Designing a helical minibinder against ScpB

This site on ScpB, a subunit of the SMC-Scp complex from the Patescibacteria group, posed a problem of mixed chemistry. Its helices displayed leucines, isoleucines and aromatic rings among acidic and basic side chains, so a binder had to cover greasy surface while accommodating charges of both signs.

The target, possibly a single domain of the protein: MEAGPEKSRFFSALESILFAYGEPVKLDKLAVILGLEQAIVNSLVVEYAEKIAQNLESGTVLIRNNDEIQLGTRPGNFVFLEKFLKRDVDEELSSAATEVLTLILYRGPILRSEIDFIRGVNSSYILRMLSMRDLITREKHGLSFVYRPSFGLLKLLGILSPEDLPDFDALNQRLGDLMKKVENFESEIEKDHGTEQ

The starting binder, with two helices and 77 residues: MSKSEKERERRLKKIDLIFLKIMIRFVSDVIDDLDERRKRNAGNGKLVRQRKKRKKEMEKKLKELKAKKKKVEEELA

Predicted structure:
Amino acid sequence: MEAGPEKSRFFSALESILFAYGEPVKLDKLAVILGLEQAIVNSLVVEYAEKIAQNLESGTVLIRNNDEIQLGTRPGNFVFLEKFLKRDVDEELSSAATEVLTLILYRGPILRSEIDFIRGVNSSYILRMLSMRDLITREKHGLSFVYRPSFGLLKLLGILSPEDLPDFDALNQRLGDLMKKVENFESEIEKDHGTEQ
Amino acid sequence: MSKSEKERERRLKKIDLIFLKIMIRFVSDVIDDLDERRKRNAGNGKLVRQRKKRKKEMEKKLKELKAKKKKVEEELA
């Protein structure tokens, strides 16, 4: 397949999907979304990976593990990322990062969508940063991922499990009850909003 | 209690406080959303009464959370 306007549109769409999703994406899912045969998607992905690897001005590259792909950082920039990551660790986490970490401590295993729902803002960047620092881990849960505290974080806090946190059971139950009430209310709002429309 | 143990307990209480702050903001956002939806649906008396009842429930929860937060803040002082 030649590097023409159609390939450029595919590469642009692919990059947008991988950037927005922020997690590994299966090639068969991409084939369905793009309306292409999987063999064609495989070929285009290889070509895209070569294209962005050759573009030294790009800070991102394509990472592939079997039938999954995602965007990653260019290895040559690790020295800069290392300094950035060490500075954040040495200087304390930001308020937003501490919030996400605390939610994962109390509510893990938790979906990103649940974190975003509670926080009211997108948390994908923070989750990637916390993962790079090995403060949280993710695990496949159906078609998505759940986040948990890492063993390193528990060791840093001096606890054996999240259940050792102050008021763990009570606060966990309280948030769970609040989320249930909001979900029921949102279902009622959607019915009323749709009726009103 | 050792110095190291006191520092650990204080750190864990700070995490508790952060979680309470998150819960308070979440409930406050729900209350604000209920107020915003009430304005949009002002002509529907059933919806207005329903949202008013739920807002009152959430305000009670917010008051309880703020009281708990104040207690934890006093323990950290």

All structures and effects on binding were computed from a modelled interface rather than measured. Each mutant was made from the incumbent, the best design so far, and compared with it. Changes were always in the binder, and residues numbered above 77 belong to the target.

1. Glu64 to Arg, placed in the starting design, shifted predicted binding sharply for the worse. Glu64 had only grazed target Arg174, and the mutant could not be placed reliably. Losing a negative charge beside that arginine, and adding a positive one, probably made the approach unfavorable.

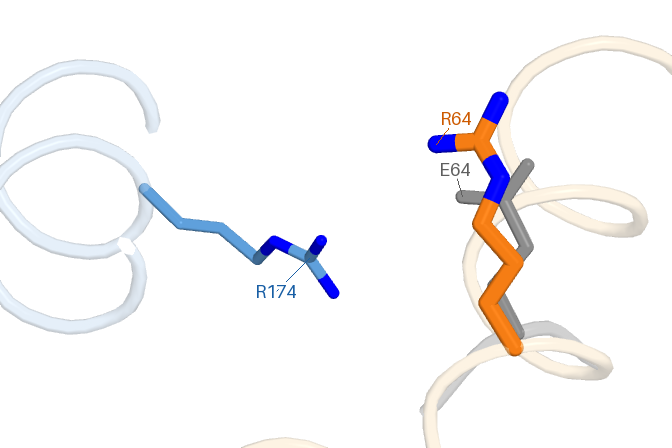
Glu64 to Arg near target Arg174, with the old side chain gray, the new one orange and target residues blue. Here and below, any dashes link polar atoms that lie close in one sampled model; the description keeps to bonds found in a majority of the models.

2. For Phe26 to Val, the predicted result was a loss of binding. The ring had rested against target Phe117, Ile118, Met179 and Val182. The mutant's pose was uncertain, but valine was probably too short to span this hydrophobic patch.

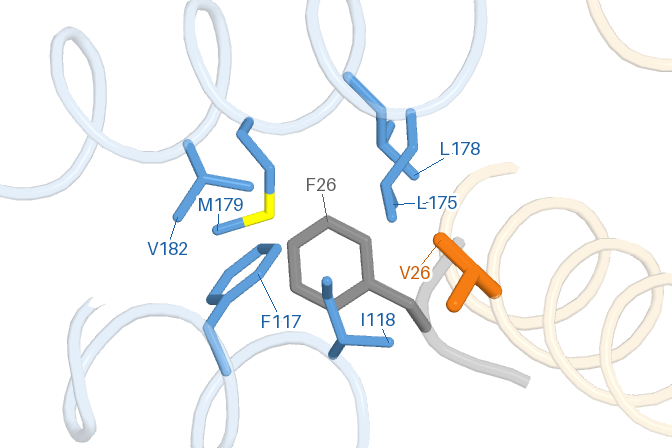
Phe26 to Val among target Phe117, Ile118, Met179 and Val182.

3. Arg54 was changed to Phe, and computed binding improved greatly. The arginine had lain against target Phe185 and formed a salt bridge with Glu188. Phenylalanine gave up that bridge but packed against Lys181, Val182 and Phe185, suggesting that nonpolar coverage was worth more here than the charge pair. Elsewhere, binder Asp16 gained hydrogen bonds to target Tyr106 and the Asp167 backbone. This mutant became the incumbent.

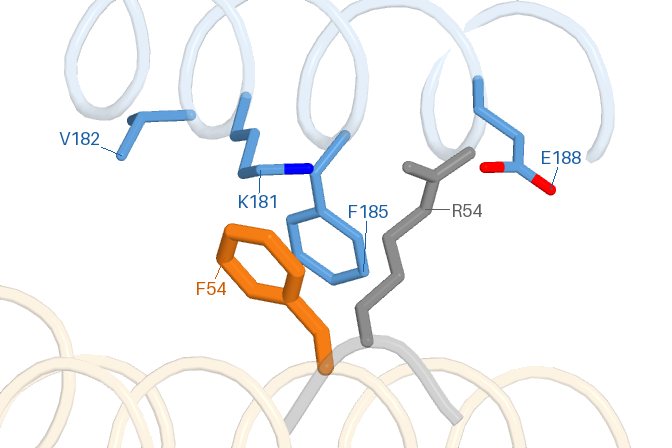
Arg54 to Phe beside target Lys181, Val182, Phe185 and Glu188.

4. Arg8 to Gly with Ile22 to Tyr was predicted to be strongly affinity-reducing. Arg8 had hydrogen-bonded to the backbone of target Gly158, while Ile22 had sat against Glu99 and Thr102. No dependable pose emerged. Glycine may have loosened the helix, or tyrosine crowded the interface.

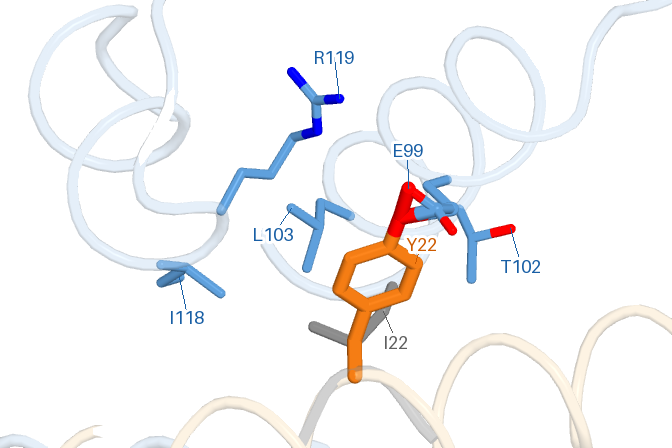
Ile22 to Tyr near target Glu99, Thr102 and Leu103.

5. Arg8 to Asn, Lys13 to Gly and Ile15 to Val, introduced together, greatly weakened modelled binding. In the incumbent, Arg8 reached target Gly158, Lys13 brushed Pro166, and Ile15 leaned on Leu157 and Leu165. Shortening all three plausibly withdrew support from this end of the interface, although the mutant gave no trustworthy structure to examine.

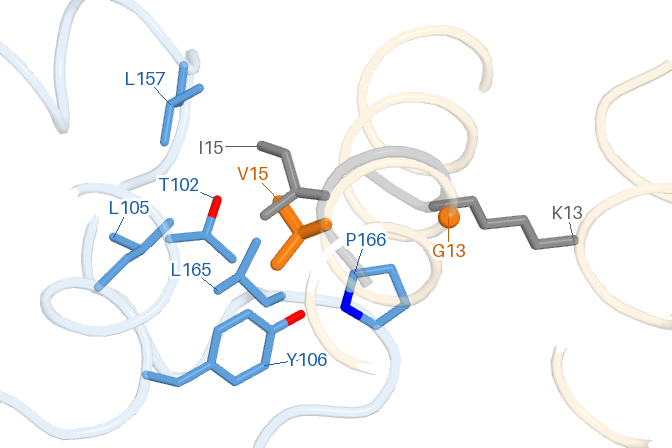
Ile15 to Val and Lys13 to Gly, overlaid on the earlier pose near target Leu157, Leu165 and Pro166.

6. For Leu12 to Ala, Arg25 to His and Val27 to Ile, the prediction was a large loss. Leu12 had nestled against target Ile159, Leu165 and Pro166, Arg25 had paired with Glu99, and Val27 had touched Leu178. The new contacts were unresolved. Alanine offers little surface and histidine is mostly uncharged, so both packing and charge pairing may have suffered.

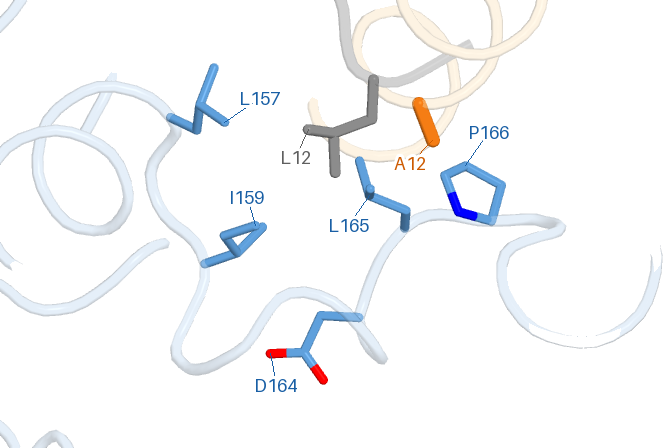
Leu12 to Ala, overlaid on the earlier pose near target Ile159, Leu165 and Pro166.

7. Ile22 was changed to Met, Val30 to Trp and Glu64 to Gln, and predicted binding declined steeply. Met22 kept target Glu99 but traded Thr102 for Leu103 and Ile118. Trp30 reached Glu186 as well as Val182, and Gln64 still only grazed Arg174. Binder Met23 and Phe26 lost contact with target Leu171 and Met179, respectively, so the new side chains may have disturbed their neighbors' fit.

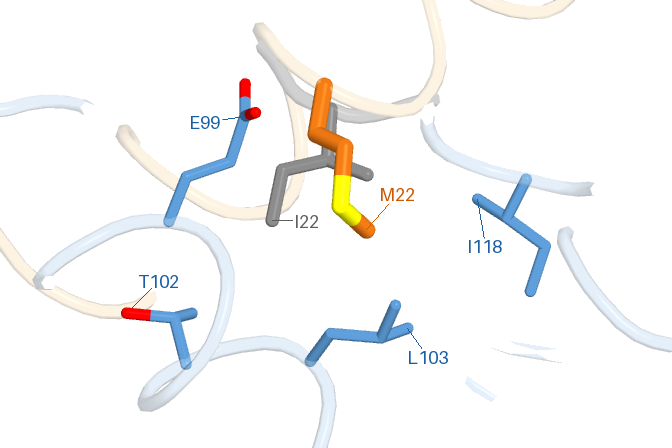
Ile22 to Met among target Glu99, Thr102, Leu103 and Ile118.

8. Lys61 to Asp with Lys68 to Met was computed to be affinity-enhancing. Lys61 had lain against target Leu178 and Lys181. Aspartate kept the Leu178 contact and formed salt bridges with Arg174 and Lys181. Met68 surrendered a bridge to target Asp167 and only skimmed Leu171, while binder Lys13 took up the pairing with Asp167. Matching the basic patch was a likely benefit, though neither change was tested alone. Both were carried forward.

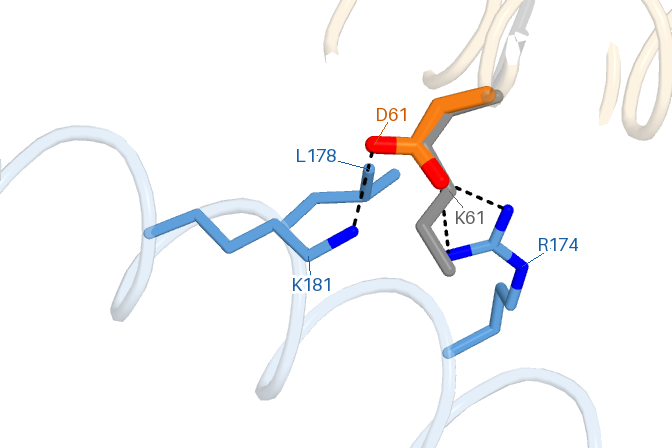
Lys61 to Asp facing target Arg174, Leu178 and Lys181.

9. Arg8 to Lys, Lys13 to Leu and Asn44 to Asp left predicted binding about where it was. Lys8 preserved the hydrogen bond to the target Gly158 backbone. Leu13 lost the bridge to Asp167, and Asp44, in the binder's loop, lost a hydrogen bond to His193. A bridge from binder Arg37 to target Glu186 may have compensated. The incumbent stayed.

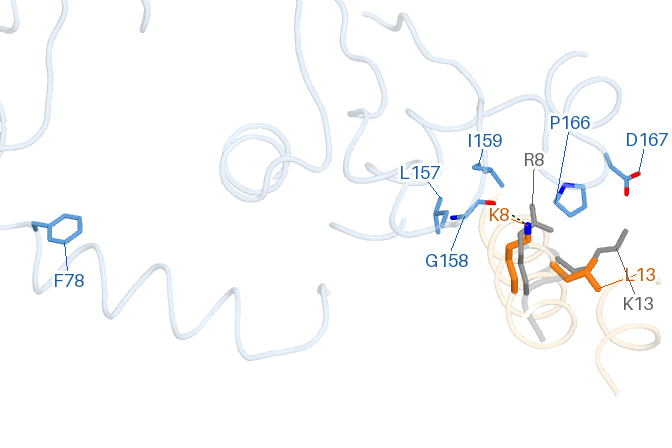
Arg8 to Lys and Lys13 to Leu near target Gly158, Pro166 and Asp167.

10. For Asp16 to Glu, Gln50 to Arg and Asp61 to Glu, the computed result was rough parity, and none was kept. Glu16 lost hydrogen bonding to target Tyr106 and remained near the like-charged Asp167. Arg50 replaced hydrogen bonds to Glu188, Asp192 and His193 with salt bridges to Glu188 and Asp192. Glu61 still paired with Arg174 and Lys181, suggesting that either acid suited that position.

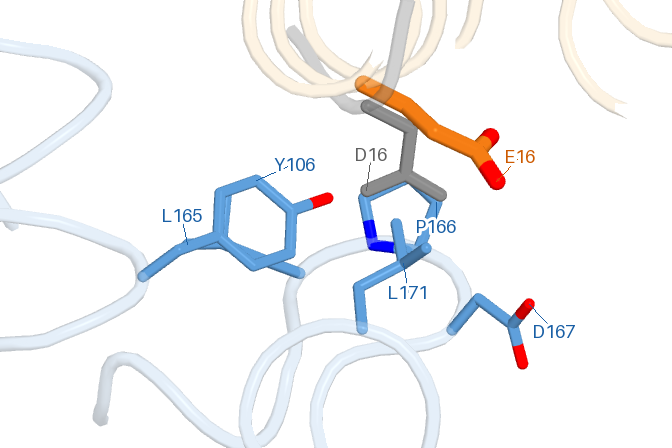
Asp16 to Glu beside target Tyr106, Pro166, Asp167 and Leu171.

11. Asp16 was changed to Gln, Arg51 to Leu and Lys56 to Arg, and modelled binding improved. Gln16 stayed against target Pro166 and Leu171, shedding both the Tyr106 hydrogen bonds and the negative charge near Asp167. Leu51 settled onto Phe185, which arginine had scarcely reached, while position 56 made no lasting contact before or after. Better hydrophobic packing may have helped, but the credit could not be divided. All three changes entered the incumbent.

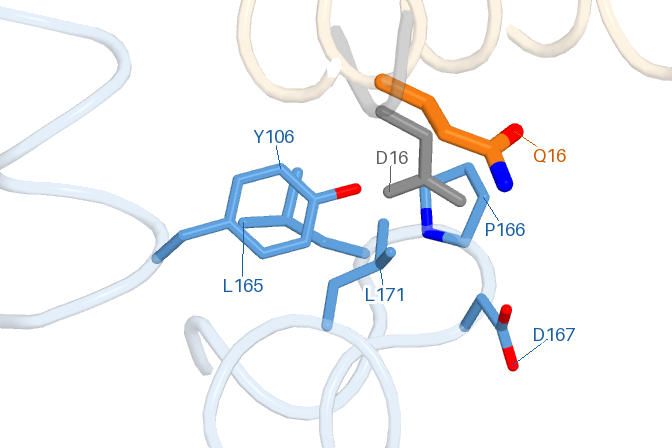
Asp16 to Gln beside target Tyr106, Pro166, Asp167 and Leu171.

12. Ile18 to Leu, Met23 to Trp and Arg40 to Asn were together predicted to be affinity-reducing. Position 18 shifted from target Thr102 to Thr98 and Glu99, and position 40 lost a glancing contact with Gln197. Trp23 kept Leu175 but left Arg174 for Ile118, Leu178 and Met179. Its bulk may have displaced its neighbors, since binder Phe26 lost target Leu178 and binder Val30 lost target Val182.

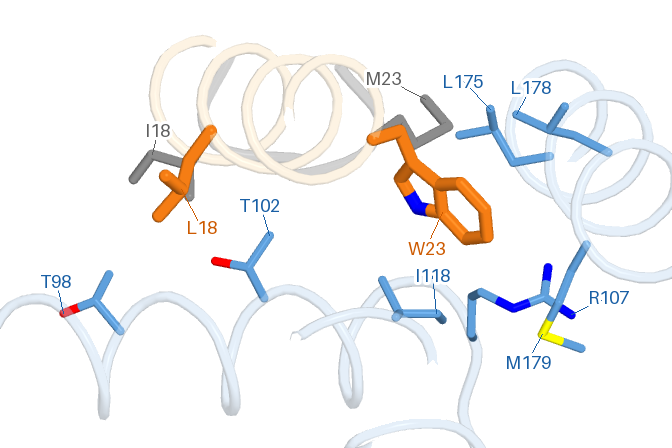
Met23 to Trp and Ile18 to Leu near target Thr98, Thr102, Ile118, Leu175 and Leu178.

13. Ser4 to Ala, Ile18 to Thr and Glu59 to Gln, placed in the incumbent, left computed binding essentially unchanged and were not retained. Ala4 picked up target Val79, Thr18 held isoleucine's contact with Thr102, and position 59 stayed off the interface. Threonine's similar branched shape may have let it stand in for isoleucine.

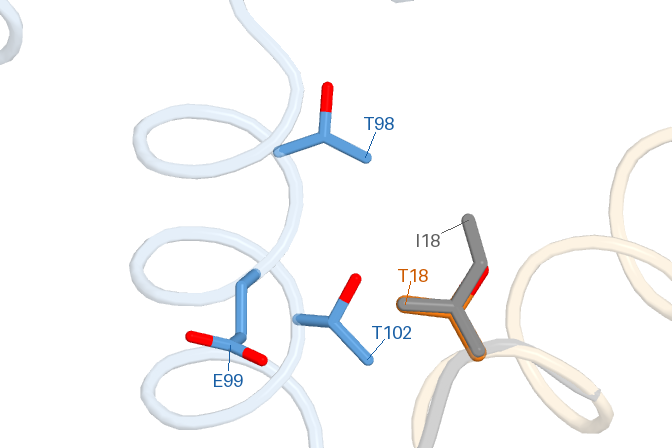
Ile18 to Thr near target Thr98, Glu99 and Thr102.

14. For Ile18 to Thr with Lys39 to Ala, the prediction was near parity, so the incumbent remained. Thr18 again met target Thr102, and neither residue at position 39 engaged the target steadily. Position 18 apparently did not need a wholly nonpolar side chain.

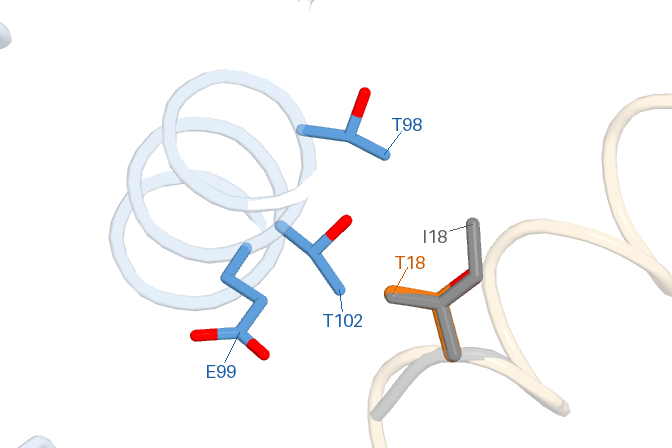
Ile18 to Thr in this mutant, with target Thr98, Glu99 and Thr102.

15. Arg40 was changed to Trp, with no appreciable effect on predicted binding. Arginine had only brushed target Gln197, and tryptophan found no stable partner, so its large ring presumably buried little. Binder Arg11 gained a hydrogen bond to the target Leu156 backbone without evident benefit. The change was dropped.

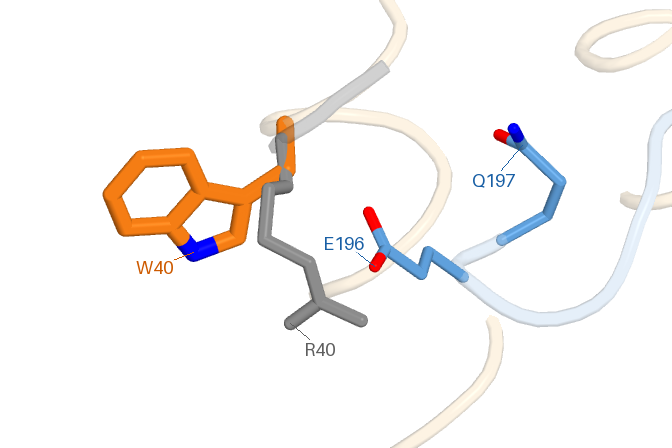
Arg40 to Trp near target Glu196 and Gln197.

16. Lys6 to Arg with Gln16 to Glu was computed to be about affinity-neutral and was not adopted. Position 6 stayed clear of the target. Glu16 kept Pro166 and Leu171 while returning a negative charge beside Asp167. This tolerance suggested that relief of repulsion had not been the main source of the gain in mutant 11.

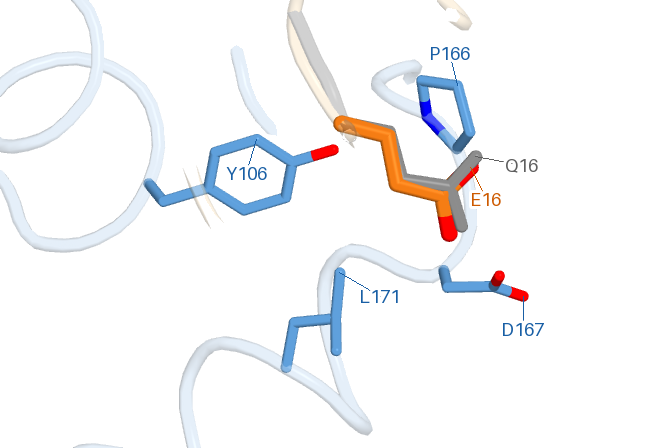
Gln16 to Glu beside target Tyr106, Pro166, Asp167 and Leu171.

The best design was mutant 11, which carried Asp16 to Gln, Arg51 to Leu, Arg54 to Phe, Lys56 to Arg, Lys61 to Asp and Lys68 to Met. Its interface was modelled with confidence, and its predicted binding was far better than that of the start.

Its sequence: MSKSEKERERRLKKIQLIFLKIMIRFVSDVIDDLDERRKRNAGNGKLVRQLKKFKREMEKDLKELKAMKKKVEEELA

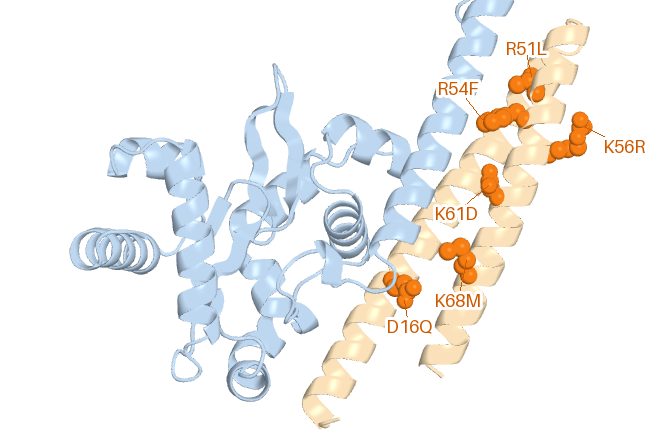
The final complex, with the target pale blue, the binder pale orange and side chains that differ from the start as orange spheres.

Overall, the predictions favored a hydrophobic face bordered by matched charges. Single changes supported phenylalanine at binder position 26, against target Phe117, Ile118 and Val182, and at position 54, against Lys181, Val182 and Phe185. Binder Leu12, Ile15, Ile22, Met23, Val30 and Leu51 extended that face, although they were varied only in combinations. Binder Phe19, set among target Leu103, Tyr106 and Leu175, was never varied.

Around this core, the favored designs placed acids at binder positions 61 and 64, by the target's Arg174 and Lys181 patch. They also kept Arg25 opposite target Glu99 and a long basic side chain at position 8, reaching the Gly158 backbone. Positions 16 and 40 were more forgiving. The predictions argued against arginine at 64, a small residue at 26, and combinations that trimmed positions 8, 12 or 15 or put large aromatic rings at 22, 23 or 30.